# Side-chain changes in a minibinder against a pyridoxamine 5'-phosphate oxidase domain protein

The target was a pyridoxamine 5'-phosphate oxidase N-terminal domain-containing protein from the Terrabacteria group. Its site comprised largely hydrophobic strands bordered by helices and loops bearing several basic residues.

Target sequence: MTLTTAEVWDAIANDGMFGVLAFVNRRGEARSVGVIYVTHDRSLLISTARDTWKVRHTAANPNVSMTITFPKRVPFLPFIRIPAATITFSGTAEILDVPDAPFEATRKLLRGLDFEGEPIDDHVIIRVTPRGDFVTYGIGMPITQMRSPEKARDRVPSGTTVNEPTTA

Starting sequence of the 70-residue minibinder: NDEEKEGIGSEALKYLKLQRRYFKKKHPGNKKLLKKLSDIIKYFEKYKVDDVAEPAEAVFFVKDEQKKYQ

Structure prediction before any mutation:
Amino acid sequence: MTLTTAEVWDAIANDGMFGVLAFVNRRGEARSVGVIYVTHDRSLLISTARDTWKVRHTAANPNVSMTITFPKRVPFLPFIRIPAATITFSGTAEILDVPDAPFEATRKLLRGLDFEGEPIDDHVIIRVTPRGDFVTYGIGMPITQMRSPEKARDRVPSGTTVNEPTTA
Amino acid sequence: NDEEKEGIGSEALKYLKLQRRYFKKKHPGNKKLLKKLSDIIKYFEKYKVDDVAEPAEAVFFVKDEQKKYQ
């Protein structure tokens, strides 16, 4: 059975929280970093310090890729390796000042934290809007079936419109 | 050099430290939780957590603990 766009967005929004953001620096070199996100309006929002390389490079080149990882339950860290489910996609990044980001999503992202020791002006939001398809592995599957690659992999439209202006 | 300091675990490590401060202020009596968070943070600092998906699992641990204090 093929996953629906809504099911994939539900997994990103409700089951995920961590992903890898990939971007290209000014010399054309690939870089990747781990990020924590929330979703809003079929976009992913990442709060991070303004003075970081991920902000500088995505501001200069908005073409990014992300892989969202969905770890399985583990009884204890620090060193547990269990196959994870994933969602990978290309996207477009925009840099927002925190006050300009959607209030509900900003509240979720902060999770009751103030930016202790870091004033709100020292932070920005990276908004990543997926482009094209999600490529998924293991989403919505019981653990017993995750080692069946032909059932575990799917490709699903993201359901987003690249660069579509906000209406009225 | 400075670009390479931003890796797979750096934002997760920052998040873990903020969450430990939050739980220490809000729930100081839960010594077991504070100890677990401290041990996770020390592990991440010791091994430069830039090479695996362990940051995701640590972040999800905090997410689950926050739900208990709804």
């Amino acid at each position: 059975m093929t996953l629906t766009t809504a099911e994939v967005w539900d997994a990103i929004a409700n089951d995920g929280m961590f992903g890898v953001l990939a971007f290209v620096n000014r010399r054309g070199e690939a870089r990747s970093v781990g990020v924590i996100y929330v979703t809003h309006d079929r976009s992913l929002l990442i709060s991070t310090a303004r003075d970081t390389w991920k902000v500088r490079h995505t501001a200069a080149n908005p073409n990014v890729s992300m892989t969202i990882t969905f770890p399985k339950r583990v009884p204890f860290l620090p060193f547990i390796r269990i196959p994870a489910a994933t969602i990978t996609f290309s996207g477009t990044a925009e840099i927002l000042d925190v006050p300009d980001a959607p209030f509900e999503a900003t509240r979720k992202l902060l999770r009751g934290l103030d930016f202790e020791g870091e004033p709100i002006d020292d932070h920005v939001i990276i908004r990543v809007t997926p482009r094209g398809d999600f490529v998924t592995y293991g989403i919505g599957m019981p653990i017993t079936q995750m080692r069946s690659p032909e059932k575990a992999r799917d490709r699903v439209p993201s359901g987003t419109t690249v660069n579509e202006p906000t209406t009225a | 050099n400075d670009e390479e300091k931003e890796g797979i675990g750096s934002e997760a490590l920052k998040y873990l430290k903020l969450q430990r401060r939050y739980f220490k202020k809000k729930h100081p009596g839960n010594k077991k939780l504070l100890k677990k968070l401290s041990d996770i943070i020390k592990y991440f600092e010791k091994y430069k957590v830039d090479d695996v998906a362990e940051p995701a699992e640590a972040v999800f641990f905090v997410k689950d603990e926050q739900k208990k204090y709804q």

All structures and binding outcomes described here were computed rather than measured. Each round applied one change to the parent sequence, meaning the best design up to that point.

## Round 1: p.Glu6Arg

Applied to the parent sequence, p.Glu6Arg was predicted to disfavor binding strongly. Glu6, in the binder's N-terminal loop, had rested against target Thr52 and Trp53, hydrogen-bonded to the backbone of Trp53 and Lys54, and formed a salt bridge with Lys54. The variant could not be placed reliably and was dropped. Arginine probably repelled the lysine and could not accept those hydrogen bonds.

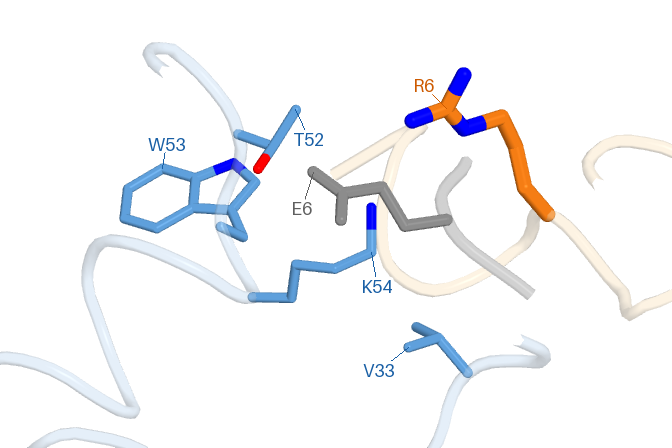
The p.Glu6Arg change near target Thr52, Trp53 and Lys54, with the old side chain gray, the new one orange and target residues blue. Each close-up shows one of several predicted models, with close polar atoms joined by dashes; the description keeps to bonds found in a majority of the models.

## Round 2: p.Glu11Val

With p.Glu11Val, the binder ranked far below the parent sequence in predicted binding. Glu11, in binder helix 1, had hydrogen-bonded to target Thr48 and paired with the charge of Lys54. Valine can do neither, which plausibly explained the loss, although its model was too uncertain to interpret. Glutamate stayed.

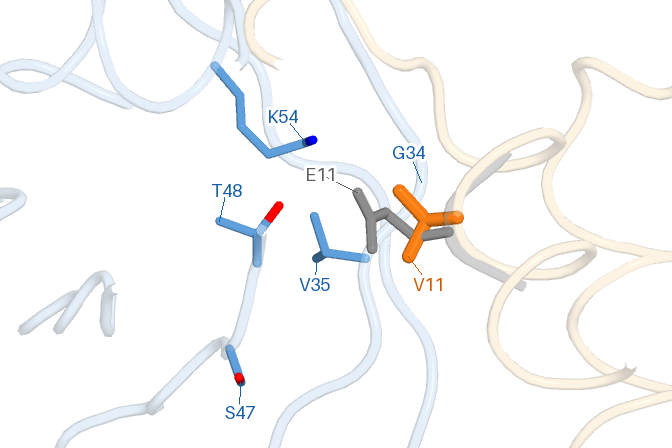
The p.Glu11Val variant laid onto the parent's pose, beside target Gly34, Thr48 and Lys54.

## Round 3: p.Glu11Arg

The p.Glu11Arg variant's predicted engagement with the target faded sharply, and no dependable binding position emerged. A long, polar side chain was thus no remedy for removing glutamate from target Thr48 and Lys54. Together with valine, this rejected change suggested a need for negative charge here.

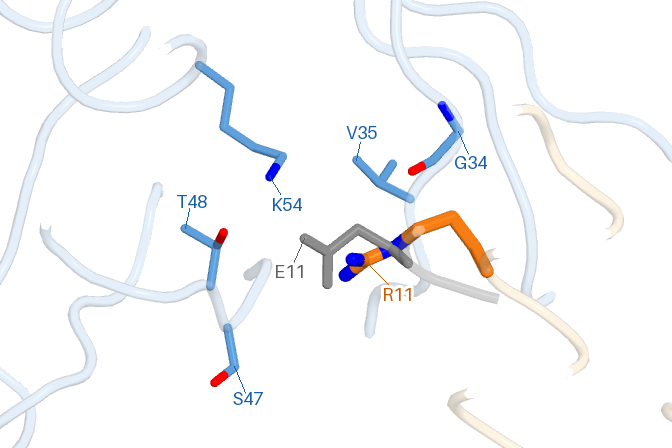
The p.Glu11Arg change beside target Ser47, Thr48 and Lys54.

## Round 4: p.Glu6Leu

In the parent sequence, p.Glu6Leu disfavored computed binding, though less severely than arginine had. The binder's placement was again uncertain, and Glu6 was retained. Leucine presumably forfeited the polar bonds to target Trp53 and Lys54 without adding charge repulsion.

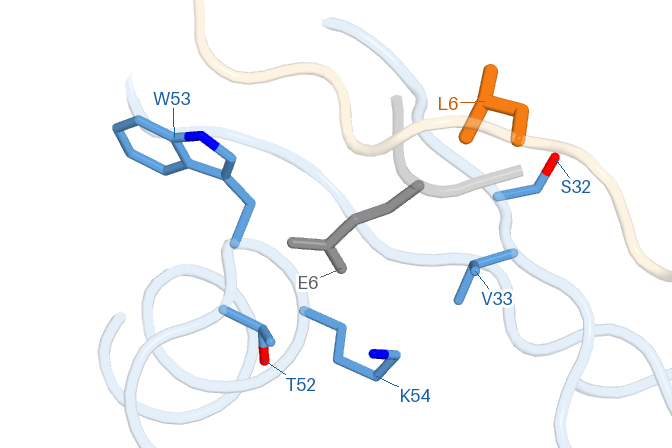
The p.Glu6Leu change near target Thr52, Trp53 and Lys54.

## Round 5: p.Pro55Ala

With p.Pro55Ala, the design ranked above the parent sequence as a predicted binder and was carried forward. Both residues, in binder helix 3, lay against target Phe18. Elsewhere, binder Leu18 gained contact with target Leu113, and binder Gln19 hydrogen-bonded to the backbone of target Arg111. Alanine suits a helix better than proline and may have let the binder settle more closely.

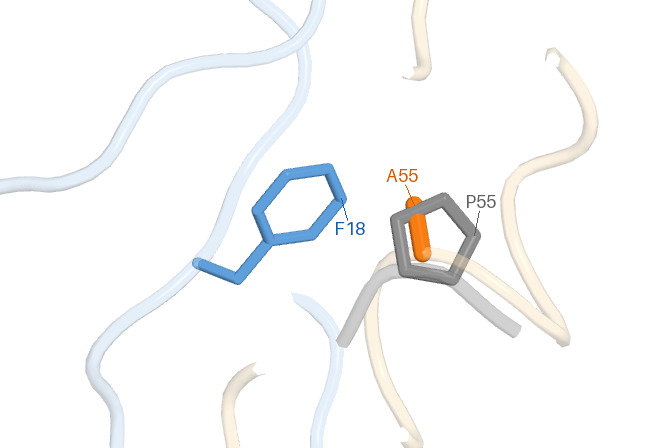
The p.Pro55Ala change beside target Phe18.

## Round 6: p.Phe60Ile

The p.Phe60Ile variant's modelled engagement intensified, making it the new parent sequence. In helix 3, isoleucine kept phenylalanine's contacts with target Gly16 and Pro71 but not Asp15. Binder Lys63 moved against target Asn14 and Gly16, switching its hydrogen bond from the backbone of Asn14 to that of Ala13. The smaller side chain perhaps fitted this surface better, outweighing the loss of the Gln19 hydrogen bond and a salt bridge from binder Asp64 to target Arg73.

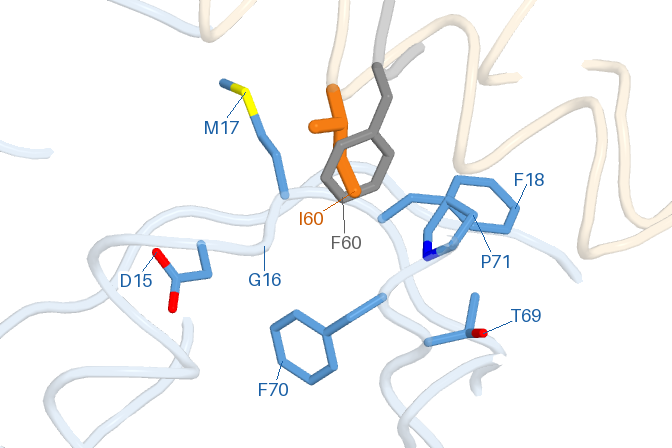
The p.Phe60Ile change among target Asp15, Gly16, Met17 and Pro71.

## Round 7: p.Tyr22Asn

Introducing p.Tyr22Asn was predicted to disfavor binding, and the change was discarded. The helix 1 tyrosine had lain against target Arg111 and Phe115, whereas asparagine only grazed Gly112 and Leu113. Binder Leu18 and Lys25 also lost contacts with this target loop, suggesting that the large ring helped hold it against the helix.

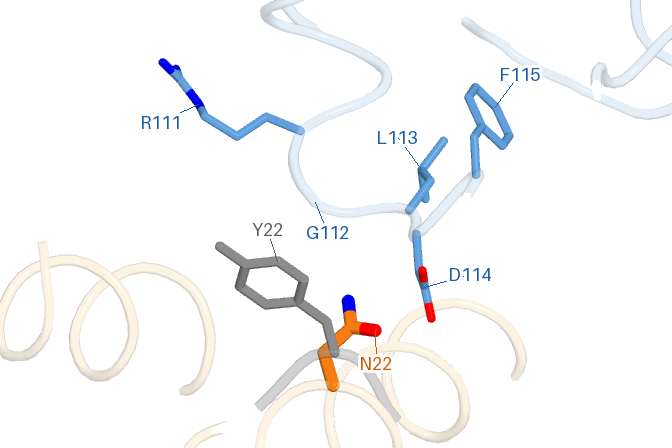
The p.Tyr22Asn change along target residues Arg111 to Phe115.

## Round 8: p.Asn1Gly

With p.Asn1Gly, the binder ranked alongside the parent sequence in predicted binding. The terminal asparagine had only brushed target Arg27, and glycine made no lasting contact, so little seemed to depend on this position. Asn1 remained.

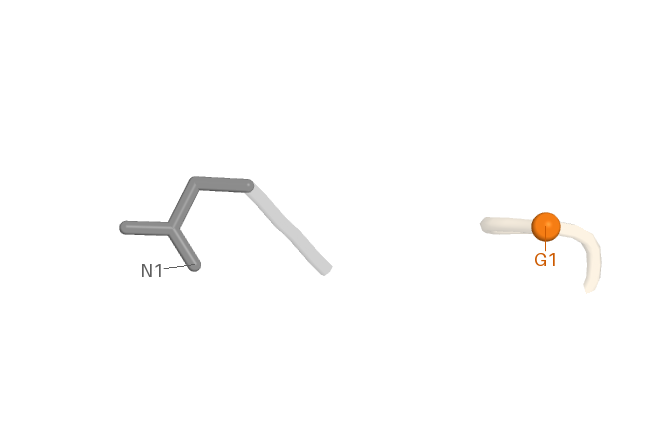
The p.Asn1Gly change, with the old binder laid onto the new pose and no target residue near enough to draw.

## Round 9: p.Glu57Val

The p.Glu57Val variant's computed engagement faded, and it was set aside. This helix 3 position exchanged a salt bridge to target Arg73 for contact with Pro71. Binder Lys25 also left target Phe115, and binder Lys67 lost its hydrogen bond to the backbone of target Asn14. Reduced polarity or valine's poor helix-forming tendency could have been responsible.

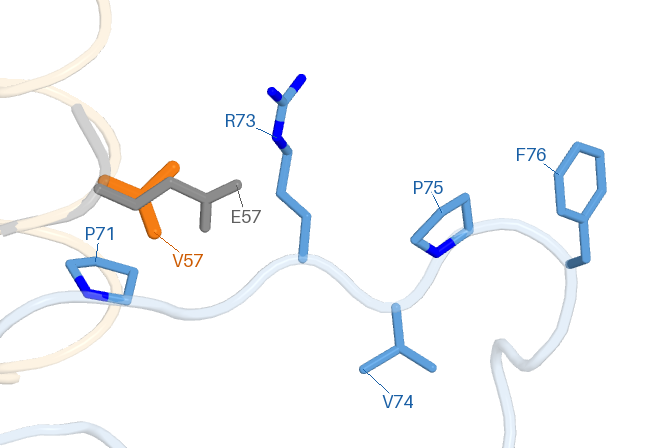
The p.Glu57Val change near target Pro71, Arg73 and Phe76.

## Round 10: p.Leu18Arg

Applied to the parent sequence, p.Leu18Arg was predicted to be binding-neutral and was not adopted. In helix 1, arginine preserved leucine's contacts with target Gly112 and Leu113 and added hydrogen bonds to the backbone of Leu109 and Arg111. The cost of burying a charge, or the loss of binder Lys67's bond to target Asn14, may have offset these gains.

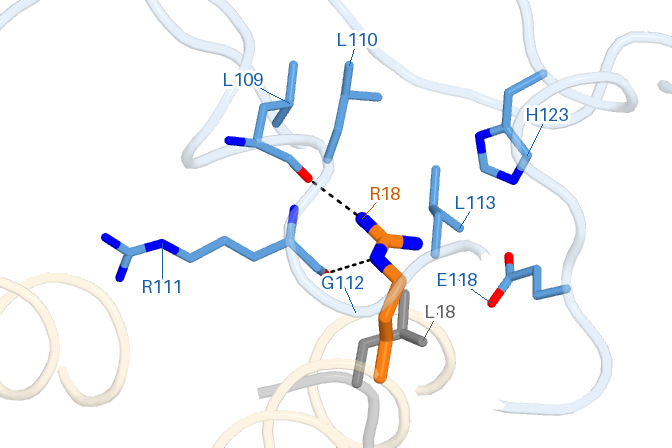
The p.Leu18Arg change beside target residues Leu109 to Leu113.

## Round 11: p.Asp2Glu

With p.Asp2Glu, expected binding was level with that of the parent sequence, which was retained. Either acidic residue in this binder loop leaned on target Trp53. The extra length brought no new partner, and neighboring Glu3 lost its hydrogen bond to target His57 without evident cost.

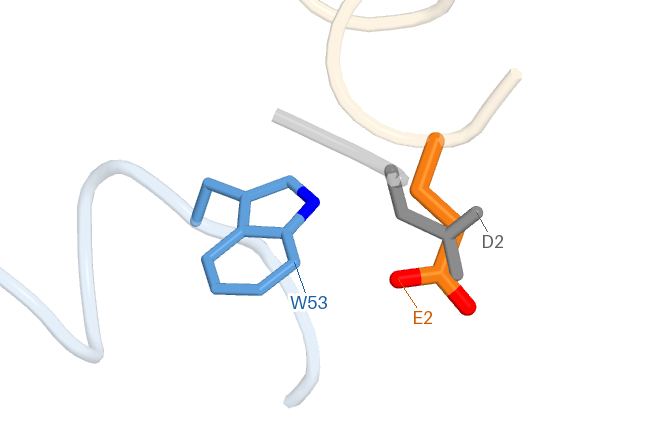
The p.Asp2Glu change beside target Trp53.

## Round 12: p.Glu57Gln

The p.Glu57Gln variant's predicted engagement remained steady, and Glu57 stayed. Glutamine gave up the salt bridge to target Arg73 and met Phe76, while binder Tyr43 reached target Phe76 and Pro78. The bridge therefore appeared replaceable, and valine's penalty more likely reflected its branched, nonpolar character than lost charge alone.

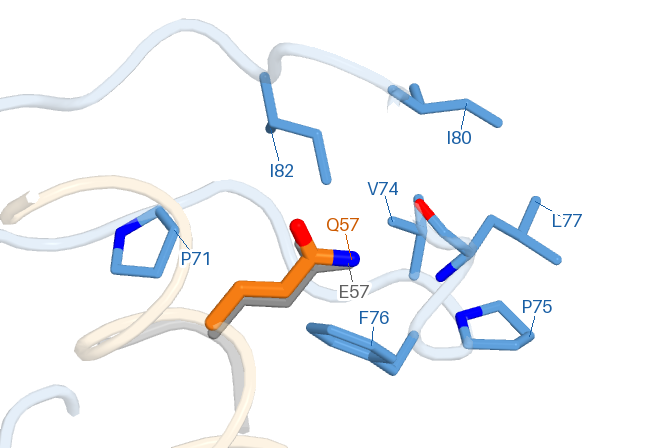
The p.Glu57Gln change near target Pro71, Pro75 and Phe76.

## Round 13: p.Ala55Pro

The reversion p.Ala55Pro disfavored modelled binding, so alanine was kept. Proline still touched target Phe18, but binder Val59 lost contact with that ring, and binder Lys63 no longer nestled against target Asn14 and Gly16. This supported the inference that position 55 influenced how helix 3 was seated.

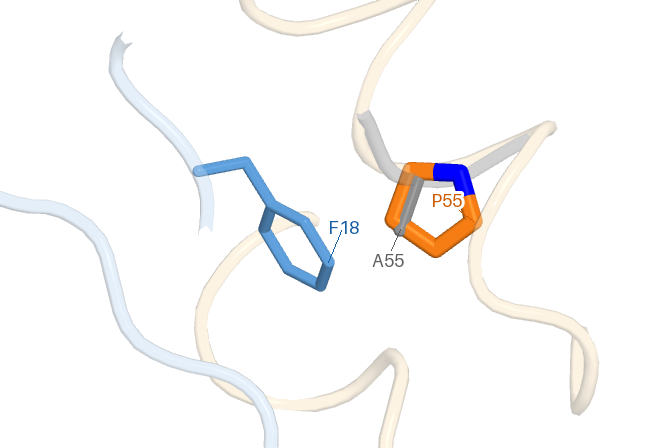
The p.Ala55Pro change beside target Phe18.

## Round 14: p.Glu3Gln

With p.Glu3Gln, the design ranked alongside the parent sequence as a predicted binder and did not replace it. The loop glutamate had hydrogen-bonded to target Asn25 and His57 and formed a salt bridge with Arg31, but sat near the like-charged Glu29. Glutamine instead bonded to target Trp53 and Arg56. New bonds and relief of repulsion possibly balanced the losses.

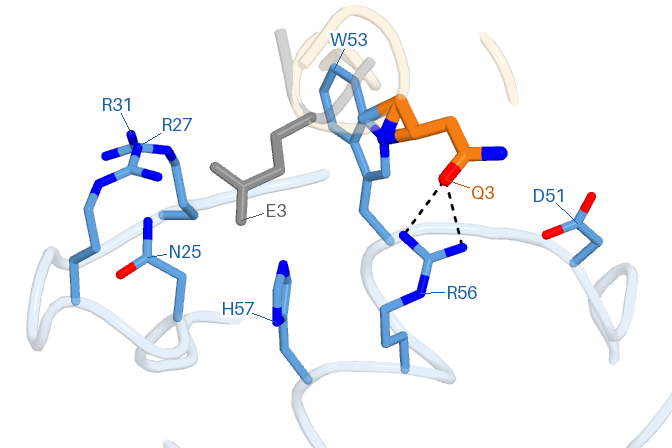
The p.Glu3Gln change among target Asn25, Arg31, Trp53, Arg56 and His57.

## Round 15: p.Tyr15Phe

The p.Tyr15Phe variant's computed engagement strengthened, and the change was carried forward. Both rings, projecting from helix 1, pressed against target Met17 and Ile36, so removing the hydroxyl probably suited this nonpolar patch. Binder Gln19 and Gln66 gained hydrogen bonds to the backbone of target Arg111 and Lys108, respectively, while binder Arg21 lost a salt bridge to target Glu118.

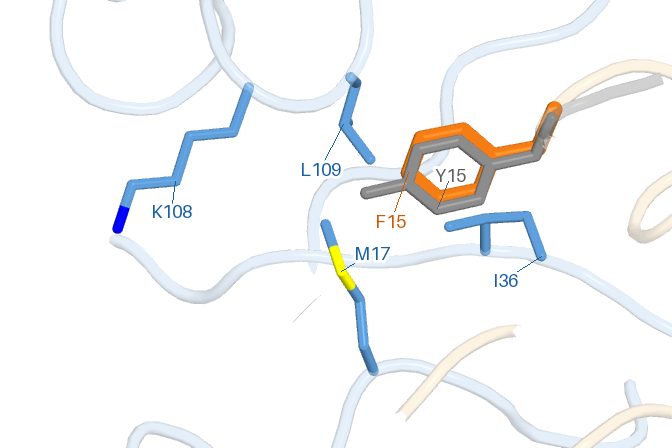
The p.Tyr15Phe change among target Met17, Ile36, Lys108 and Leu109.

## Round 16: p.Gln70Asp

Applied to the parent sequence, p.Gln70Asp was neutral for predicted binding and was not kept. The binder's last residue traded backbone-mediated hydrogen bonds with target Arg107 and Arg111 for a salt bridge to Arg111. At a presumably mobile chain end, these interactions may have been of similar value.

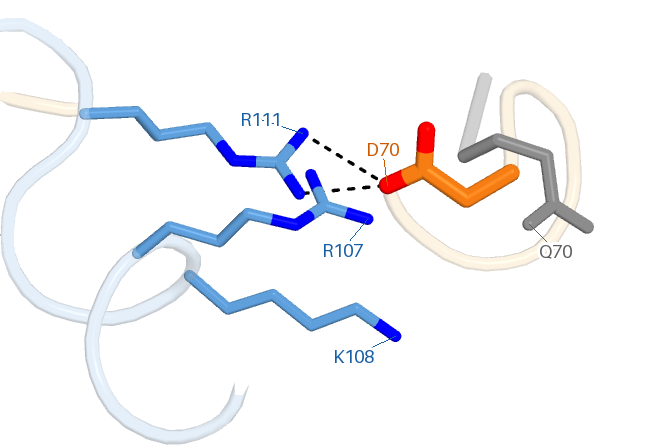
The p.Gln70Asp change near target Arg107, Lys108 and Arg111.

## Round 17: p.Ile60Leu

With p.Ile60Leu, the binder matched the parent sequence in expected binding, and isoleucine remained. Both isomers contacted target Gly16 and Pro71, suggesting that size and hydrophobicity mattered more here than the position of the branch.

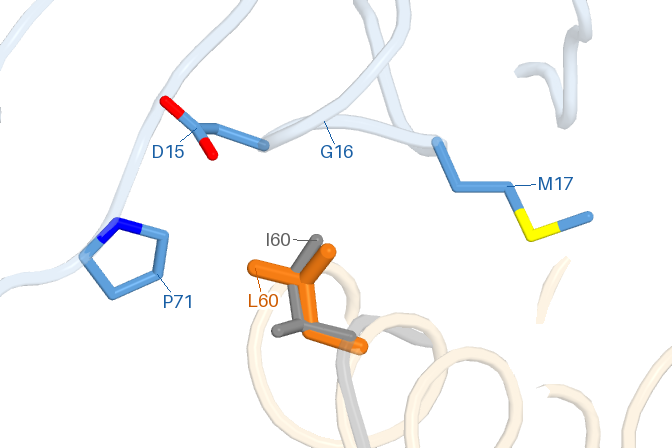
The p.Ile60Leu change among target Asp15, Gly16, Met17 and Pro71.

## The design combining p.Tyr15Phe, p.Pro55Ala and p.Phe60Ile

The best design carried these three changes. It ranked far above the starting sequence in predicted binding, and its interface was modelled with confidence.

Final sequence: NDEEKEGIGSEALKFLKLQRRYFKKKHPGNKKLLKKLSDIIKYFEKYKVDDVAEAAEAVIFVKDEQKKYQ

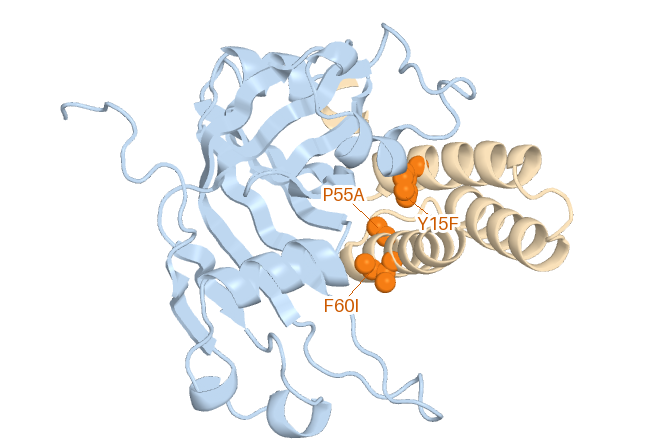
The whole final complex, with the target pale blue, the binder pale orange and side chains differing from the start as orange spheres.

The predictions favored a binder with glutamates at positions 6 and 11, both paired with target Lys54 and hydrogen-bonded nearby. Hydrophobic or positive replacements at either position were the clearest changes to avoid.

Over the nonpolar surface, the predictions preferred binder Phe15 to tyrosine against target Met17 and Ile36, and binder Ala55 to proline against target Phe18. At binder position 60, they favored a medium-sized aliphatic residue, isoleucine or leucine, against target Gly16 and Pro71. Binder Ile8 and Val59 also covered this surface, and binder Gly7 bonded backbone to backbone with target Gly34, but these positions were not varied.

Binder positions 1, 2, 3, 18 and 70 tolerated the replacements tried, and new polar contacts there brought no predicted gain. Positions 22 and 57 were more selective: the predictions favored a large tyrosine over a short asparagine beside target Arg111, and a polar glutamate or glutamine over valine near target Arg73.